# Mutating a nanobody against a Syntrophomonadaceae phosphoesterase

Our target is a phosphoesterase from Syntrophomonadaceae: MKIAVIGDTHGRIEKICRELKLVKADQIFFTGDFLSDAKRIAHHLGGVMLHAVAGNCDFYESGPAERILDLEGKRFYMVHGHQYGVKISVNSLYYRGLELGADVVLFGHTHIPFCKQIEGIWLINPGSPSRPRLDKKGSYVLLYLEKGKIEVAIEYI

Our starting nanobody, numbered sequentially along its chain: QVQLVESGGGLVQAGGSLRLSCAASGSSISTGDMGWYRQAPGKERELVAAILSDGVTYYADSVKGRFTISRDNAKNTVYLQMNSLKPEDTAVYYCNFLPPIYVGSPRDGYGYWGKGTPVTVSS

Backbone model:
């Protein structure tokens, strides 16, 4: 299973939509900011399965603040991350992942890609495809889930 | 170099209590998170309790209400008070220190580990 992890599009989806049409992911995980962008992306891709959480800028859009998804024997926890101070460090989010029995924690908010395993738990932030920080290229993440194995790659656009 | 030394383990009857201690050296524990993990034979290591630098605590469901984590920054020591012990609490208990993992850091998220202290709970 190929999963595209995206977030923090902040109203600009053109580059990521072009990329995703080439990649042809089986599902999309959207980490927030903005939920309306997630709906537009799903529409442009012909209604690909998309799971989203609300970001700190999603005041008027209805959506959950967090999600737990169990896929192929792996538990995914999704949250935008502003609730856990992720602009400073990821430690609080790591302990939340442990508390939930998560194998993978997906977050956003920082606009900086982050893909590290911390004591057996994946913490993954796709960065921003349209609003990257530190004069970097736009980014998203491809996550491969096969027979209980997880592989992740940061993709720059 | 951070070193962590656990003590206070041993043999105890079910329903009893133990207090584990972890003395740290080479860094102040106030700068990061402290945790207790355990590993029973043939099982994966699991979190028991953690106390973050800001005082927030986390507990495994299996120990909530029975175990209490605390720290004494002046003694550079973290404790685990274990009450109402059960045979399934039998494991080697490890102390962990996890410094802050900053966004943008190239470093992987590894903490520092003690050598462990065995706890056996007999029925």
């Amino acid at each position: 299973m190929k999963i595209a992890v995206i977030g923090d599009t902040h109203g600009r989806i053109e580059k990521i939509c072009r990329e995703l049409k080439l990649v042809k992911a089986d599902q999309i995980f959207f980490t927030g900011d903005f939920l309306s962008d997630a709906k537009r992306i799903a529409h442009h891709l012909g209604g690909v399965m998309l799971h989203a959480v609300a970001g700190n800028c999603d005041f008027y859009e209805s959506g959950p603040a967090e999600r737990i998804l169990d896929l192929e024997g792996k538990r995914f926890y999704m949250v935008h991350g502003h609730q856990y101070g992720v602009k400073i460090s990821v430690n609080s989010l790591y302990y939340r992942g442990l508390e939930l029995g998560a194998d993978v924690v997906l977050f956003g908010h920082t606009h900086i890609p982050f893909c590290k395993q911390i004591e057996g738990i994946w913490l993954i932030n796709p960065g921003s495809p349209s609003r990257p920080r530190l004069d970097k290229k736009g980014s998203y993440v491809l996550l491969y889930l096969e027979k209980g194995k997880i592989e992740v790659a940061i993709e720059y656009i | 170099q951070v070193q962590l030394v656990e003590s206070g383990g041993g043999l105890v009857q079910a329903g009893g209590s133990l207090r584990l201690s972890c003395a740290a050296s080479g860094s102040s524990i106030s700068t990061g998170d402290m945790g207790w993990y355990r590993q029973a034979p043939g099982k994966e290591r699991e979190l028991v309790a953690a106390i973050l630098s800001d005082g927030v605590t986390y507990y495994a469901d299996s120990v909530k209400g029975r175990f209490t984590i605390s720290r004494d920054n002046a003694k550079n020591t973290v404790y685990l008070q274990m009450n109402s012990l059960k045979p399934e609490d039998t494991a080697v208990y490890y102390c962990n220190f996890l410094p802050p993992i900053y966004v943008g850091s190239p470093r992987d998220g590894y903490g520092y580990w003690g050598k462990g202290t065995p706890v056996t709970v007999s029925s």

Every structure and effect on binding here is computed, so treat each as a plausible guess rather than a measurement.

## 1. G109P

We begin in the binder's CDR3 loop with G109P, where the glycine only grazes target I118. Predicted affinity falls sharply, and the mutant cannot be placed reliably on the target. So faint a contact hardly explains that; perhaps the loop, in its starting sequence, cannot accommodate proline's restricted backbone. The start remains the running best.

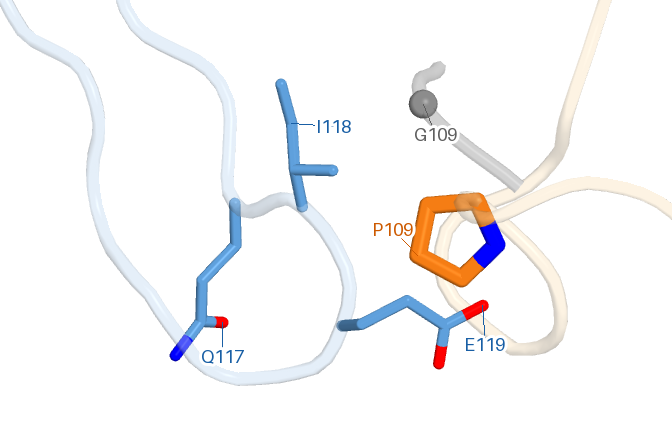
G109P laid onto the earlier design's pose, with the old residue in gray, the new in orange, and target Q117, I118 and E119 in blue. Each close-up shows one of several predicted models, with close polar atoms joined by dashes; a bond that most other predictions lack is treated as absent in the text.

## 2. I101V+G104Y+D108P

Now take I101V+G104Y+D108P. Binder I101 rests against target V90, F114 and I118, while its backbone hydrogen-bonds to N91 and the backbone of V90. Binder G104 has no lasting partner, and D108 brushes target K116.

This mutant is a better predicted binder and becomes the running best. V101 keeps the isoleucine's contacts, while Y104 and P108 make no steady ones. Binder G109 gains a backbone-to-backbone hydrogen bond with target E119. The loop may sit more favorably, but we cannot credit any one mutation.

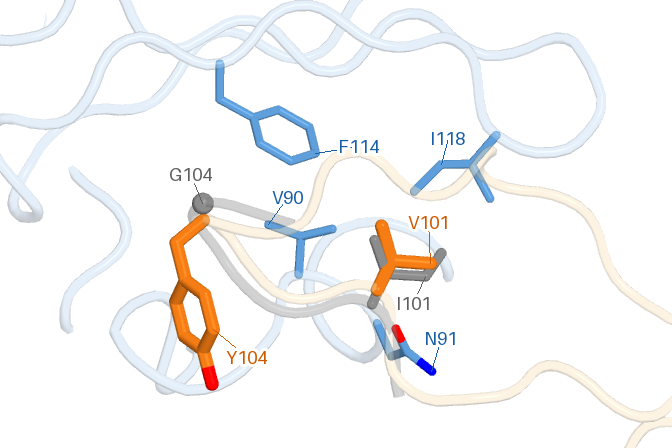
I101V and G104Y, with target V90, N91, F114 and I118.

## 3. V56K

Over in CDR2, V56K replaces a valine that has no regular contact with the target. The mutant scores about level with the running best, so we keep valine. The lysine just reaches target Y84 and S92, presumably too lightly to matter.

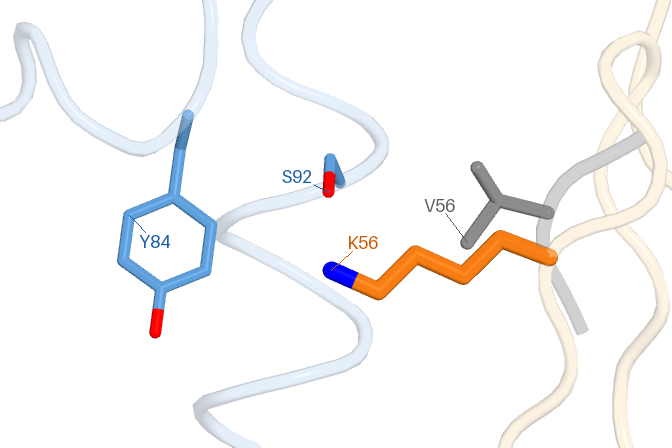
V56K, with target Y84 and S92.

## 4. L52G

What about L52G? This CDR2 leucine lies against target S92 and Y95. The mutant is inferior by the score. Glycine loses both contacts, and hydrogen bonds disappear from binder Y58 to target S92 and from binder G109 to target E119. The leucine probably both covers the target helix and steadies the wider interface.

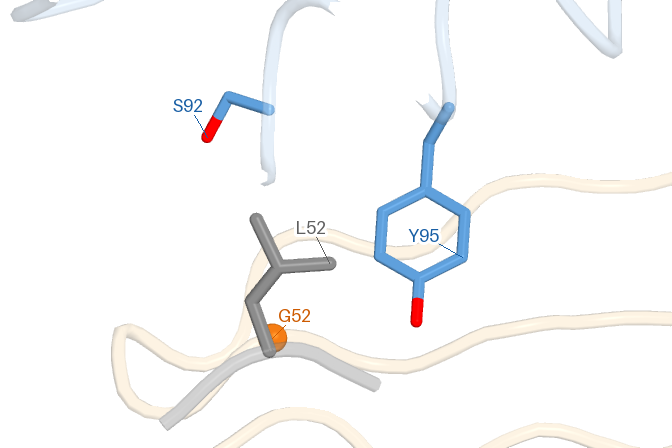
L52G, with target S92 and Y95.

## 5. Y58E+P106S

Next comes Y58E+P106S. Binder Y58, in CDR2, leans on target Y95 and E99 and hydrogen-bonds to the backbone of S92. In CDR3, P106 skims target K116.

The pair scores far below the running best, leaving no trustworthy pose to inspect. Swapping an aromatic ring for a negative charge beside target E99 is a plausible cause, although losing the proline could also loosen CDR3.

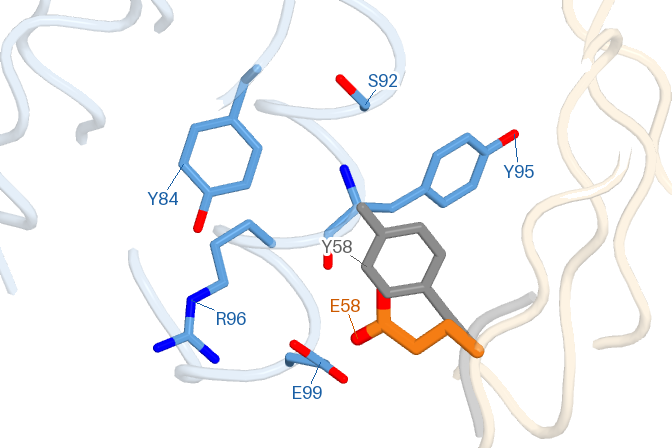
Y58E laid onto the earlier design's pose, with target Y84, S92, Y95, R96 and E99.

## 6. Y58F+G111S

With Y58F+G111S, we remove the hydroxyl from that tyrosine beside target S92, Y95 and E99. We also replace a CDR3 glycine whose backbone hydrogen-bonds to target E119.

Predicted affinity rises, and we carry both mutations forward. F58 gives up the bond to S92 but lies against target Y95, R96 and E99, and S111 hydrogen-bonds to E119. Meanwhile, binder V103 eases off target I112, and binder G109 loses its bond to E119. The gain could come from a better-seated ring, from serine suiting an acidic neighbor, or both.

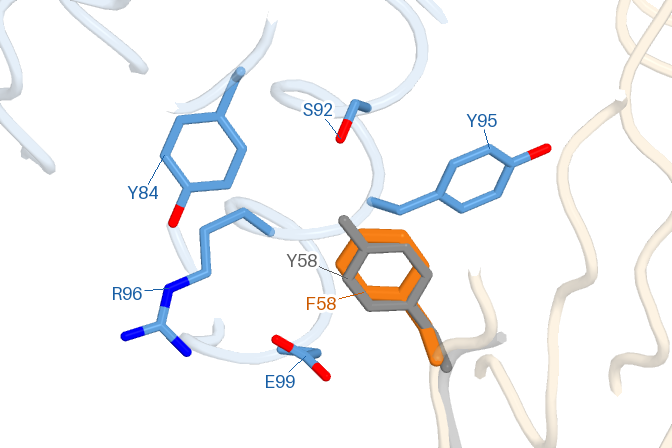
Y58F, with target Y84, S92, Y95, R96 and E99.

## 7. F58N+P100V

F58N+P100V changes the ring lying on target Y95, R96 and E99, together with a CDR3 proline that lightly touches target S89 and N91.

We get a much poorer predicted binder. V100 keeps those light touches, but N58 merely grazes Y95. Binder Y37 also loses its hydrogen bond to target Y94, and binder L98 its packing against target N91. Small, polar asparagine probably cannot replace the ring, though the valine may share the blame.

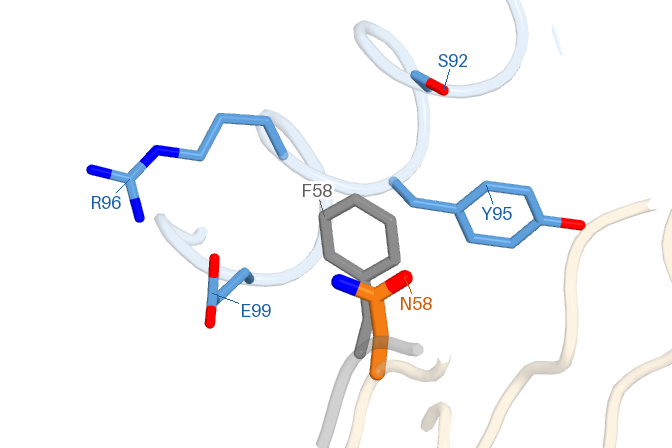
F58N, with target S92, Y95, R96 and E99.

## 8. F58V+V103A+G109S

Consider F58V+V103A+G109S. Besides that same ring, it changes binder V103, which skims a target patch including I88, I112 and F114, and binder G109, which brushes target Q117 and I118.

Predicted affinity is essentially unchanged, and the running best stays. V58 packs only against target E99, A103 remains loosely engaged, and binder Y102 slips off target I88. However, S109 hydrogen-bonds to the backbone of target Q117, and binder D33 to target Y95. Those bonds may offset the lost packing.

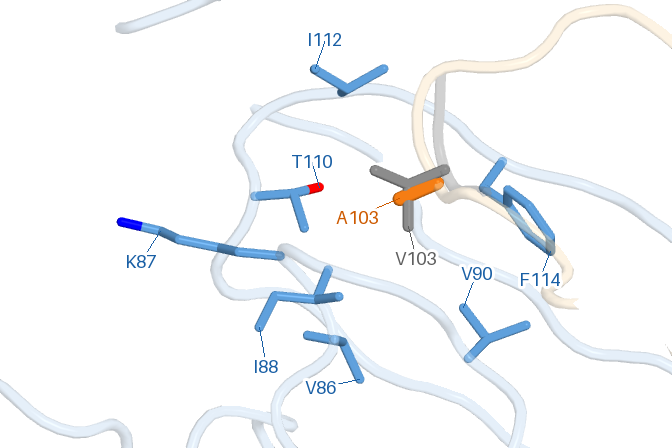
V103A, with target V86, K87, I88, V90, T110, I112 and F114.

## 9. A50I+L98I+G109S

In A50I+L98I+G109S, the CDR2 alanine starts out against target Y95. Binder L98, in CDR3, nestles among target N91, Y94, Y95 and I118, with a backbone hydrogen bond to N91. Binder G109 grazes target Q117 and I118.

This mutant is far inferior by the score, and its placement is uncertain. Since G109S was tolerated in the previous combination, suspicion falls on the isoleucines. One adds bulk against Y95, and the other moves a branch closer to the backbone in a snug site.

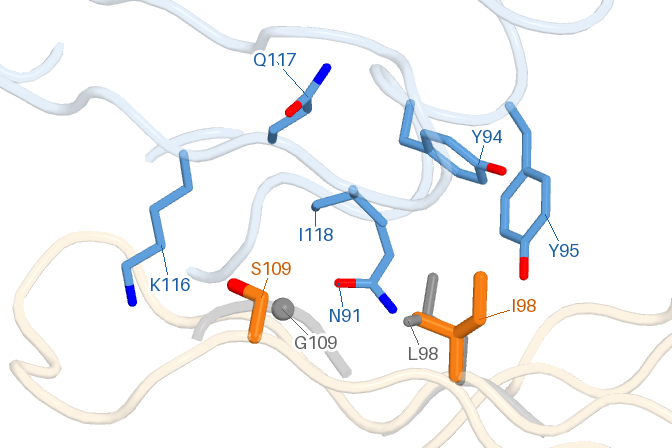
L98I and G109S, with target N91, Y94, Y95, K116, Q117 and I118.

## 10. F58S+L98I+R107D

F58S+L98I+R107D alters the ring on target Y95, R96 and E99, the leucine we just met, and a CDR3 arginine whose backbone hydrogen-bonds to target K116.

Predicted affinity falls steeply. S58 scarcely reaches E99. Binder I98 keeps target Y94, Y95 and the bond to N91, but no longer packs against N91 or I118. Binder Y37 loses its bond to Y94, while D107 preserves the one to K116. Despite some new packing by binder V103 and S111, poorer coverage at 58 and 98 seems the likeliest cause.

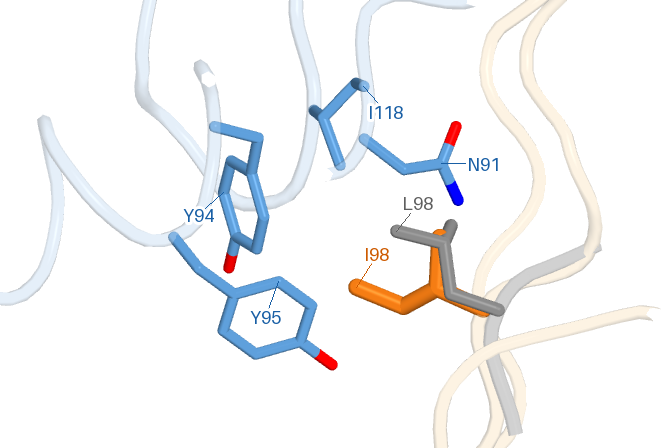
L98I, with target N91, Y94, Y95 and I118.

## 11. D33K+Y59P+P100A

D33K+Y59P+P100A spans all three binding loops. Binder D33 hydrogen-bonds to target N91 and sits against N91 and Y95. Binder Y59 brushes target E99, and binder P100 grazes target S89 and N91.

The result is a far poorer predicted binder, with no dependable pose. Reversing the charge and lengthening the side chain at 33 could disrupt the fit at N91. Adding one proline and removing another could equally disturb the backbone.

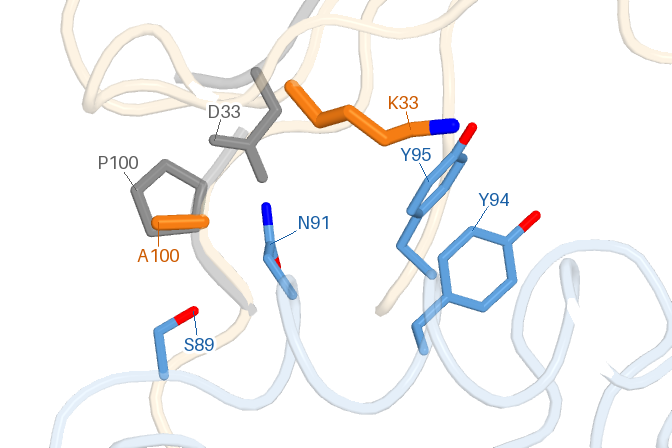
D33K and P100A, with target S89, N91, Y94 and Y95.

## 12. L52G+S105R

Here is L52G+S105R. The leucine covers target S92 and Y95, and the serine's backbone hydrogen-bonds to target K116.

The mutant scores below the running best. Neither new residue holds a steady contact, and binder R107 also loses its bond to K116, although binder V103 settles against target I112. L52G was costly alone, so the missing leucine may be explanation enough.

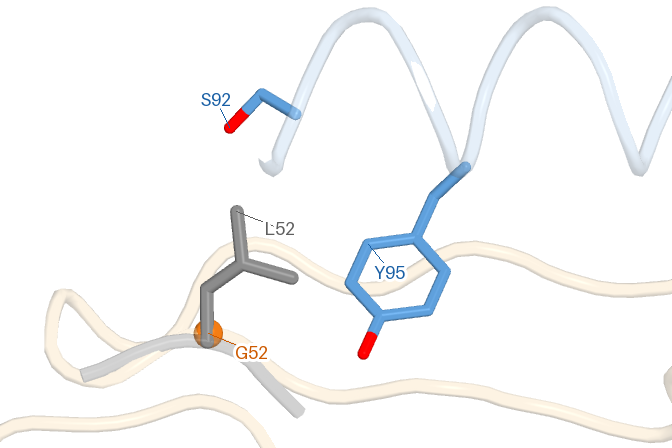
L52G, with target S92 and Y95.

## 13. G109P

Now we apply G109P to the current running best, where the glycine lightly touches target Q117 and I118.

The mutant is superior by the score and takes over as the running best. P109 packs against target K116 and I118, plausibly adding nonpolar contact while stiffening the loop. Remember that this same mutation was very costly at the start. The binder has since acquired P108 and S111, among other changes, and these may shape a loop that accepts proline. We cannot tell which change matters, but the surrounding sequence clearly does.

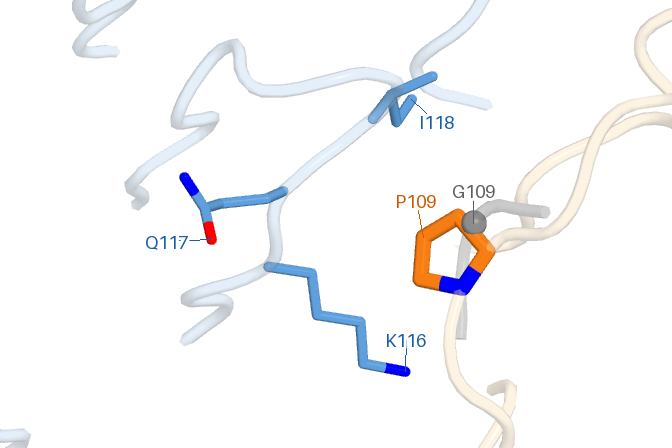
G109P, with target K116, Q117 and I118.

## 14. P99E

P99E replaces a CDR3 proline whose backbone hydrogen-bonds to target N91. Predicted affinity falls. The binder's new glutamate keeps that bond, so the contacts do not explain the drop. Proline may help by holding this stretch in shape.

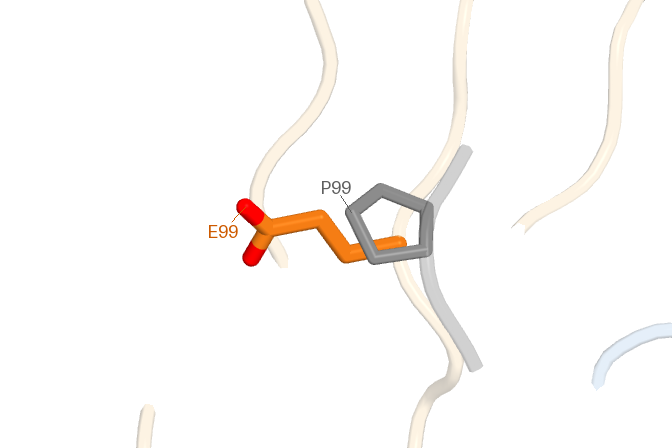
P99E, with no target residue close enough to be drawn.

## 15. D33Y+Y59H+P99Y

Turn to D33Y+Y59H+P99Y. Binder D33 and the backbone of P99 both hydrogen-bond to target N91. D33 also rests on N91 and Y95, and binder Y59 skims target E99.

This is a poorer predicted binder than the running best. Y33 keeps the packing but loses the hydrogen bond. Y99 retains its backbone bond, and H59 gains one to target E99. Binder V101 closes on N91, while binder L98 comes off Y95. The lost bond at 33 and the lost proline are both reasonable suspects.

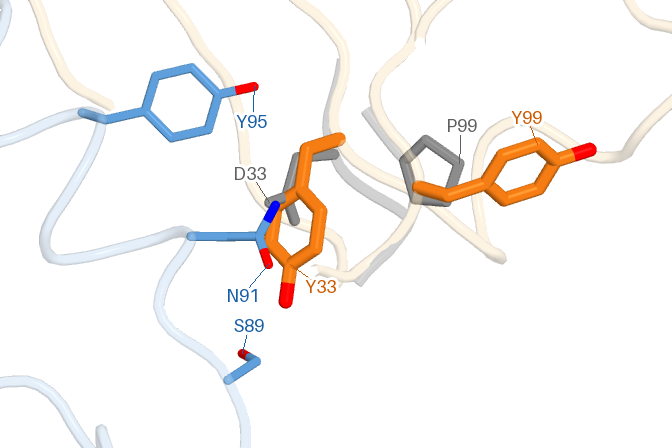
D33Y and P99Y, with target S89, N91 and Y95.

## 16. F58W+V101H+R107A

Before F58W+V101H+R107A, binder F58 spans target S92, Y95, R96 and E99. Binder V101 sits on target V90, F114 and I118, and the backbone of R107 bonds to target K116.

The mutant scores far below the running best. W58 packs only against E99, and H101 only against I118. Backbone bonds at 101 and 107 survive, but binder S105 loses K116, and binder L98 and P109 both lose I118. Tryptophan may be too bulky, and histidine too large or polar for its hydrophobic patch; we cannot separate the effects.

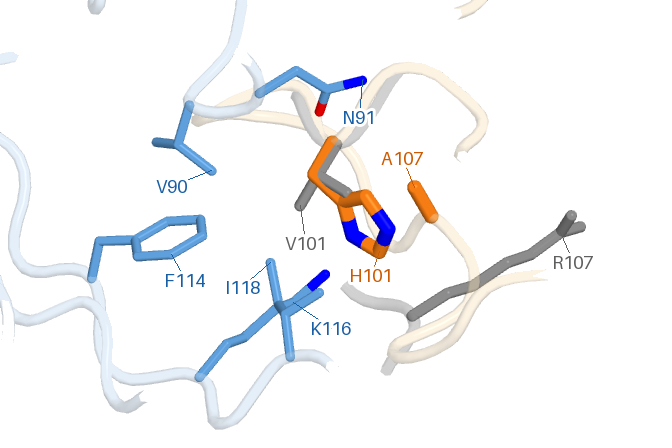
V101H and R107A, with target V90, N91, F114, K116 and I118.

## 17. V56K

We revisit V56K, with the valine still lacking a steady target partner. Predicted affinity hardly moves, and valine stays. This time the lysine hydrogen-bonds to target S92, but such a bond may only repay the cost of shedding water and ordering a flexible side chain.

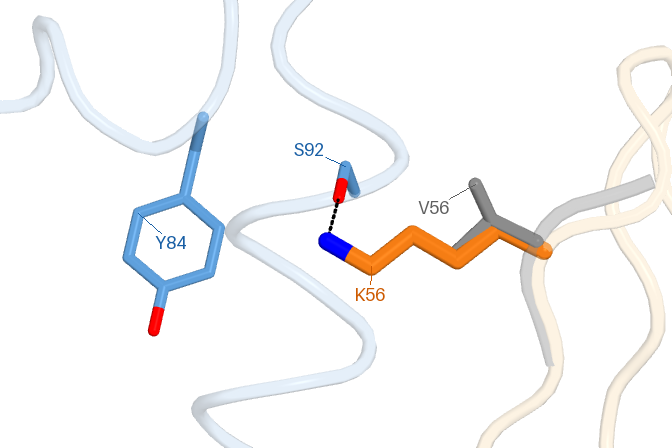
V56K, with target Y84 and S92.

## 18. V103K

V103K replaces the valine that hovers over target V86, K87, I88, V90, T110, I112 and F114. By the score, the mutant is inferior to the running best. Yet lysine packs against target K87, T110 and I112 and hydrogen-bonds to the backbone of K87. Placing a positive charge near another lysine, on a largely nonpolar patch, probably costs more than those contacts return.

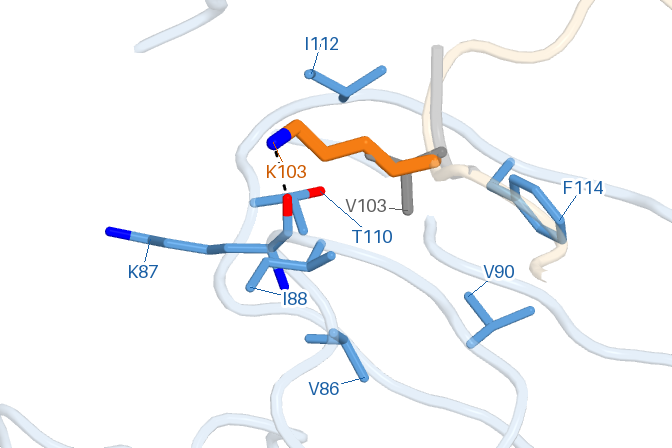
V103K, with target V86, K87, I88, V90, T110, I112 and F114.

## What this target wants from a binder

Our overall best is mutant 13, which carries Y58F+I101V+G104Y+D108P+G109P+G111S. It is a far better predicted binder than the start, with a confidently modelled interface.

Its sequence: QVQLVESGGGLVQAGGSLRLSCAASGSSISTGDMGWYRQAPGKERELVAAILSDGVTFYADSVKGRFTISRDNAKNTVYLQMNSLKPEDTAVYYCNFLPPVYVYSPRPPYSYWGKGTPVTVSS

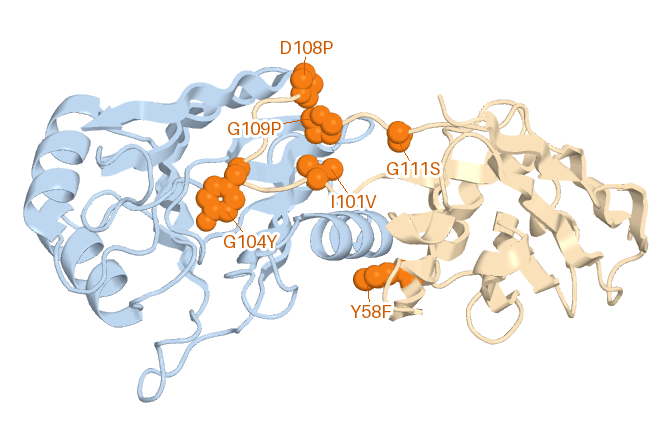
The whole final complex, with the target in pale blue, the binder in pale orange, and side chains that differ from the start as orange spheres.

So what do the predictions favor? Along the target's helical surface from N91 to E99, they favor closely fitted nonpolar side chains on the binder: small A50, leucines at 52 and 98, and phenylalanine at 58, where valine is tolerated in one combination. Polar anchors accompany them, with binder D33 and the backbones of 99 and 101 bonding to target N91. In the framework, Y37 bonds to target Y94 and joins L47 against target L98.

Toward the target's strands, they favor a compact hydrophobic residue at binder 101, against target V90, F114 and I118. The backbones of binder 105 and 107 hold target K116, while binder S111 and W113 offer hydrogen bonds to target E119. Proline is preferred at binder 99, and at 109 once the surrounding sequence suits it.

The predictions argue against removing the side chain at binder 52 or putting lysine at 103, and lysine at 56 buys nothing. Less certainly, because these mutations come in combinations, they discourage small polar, acidic or oversized residues at 58, isoleucine at 50 or 98, histidine at 101, and replacing D33.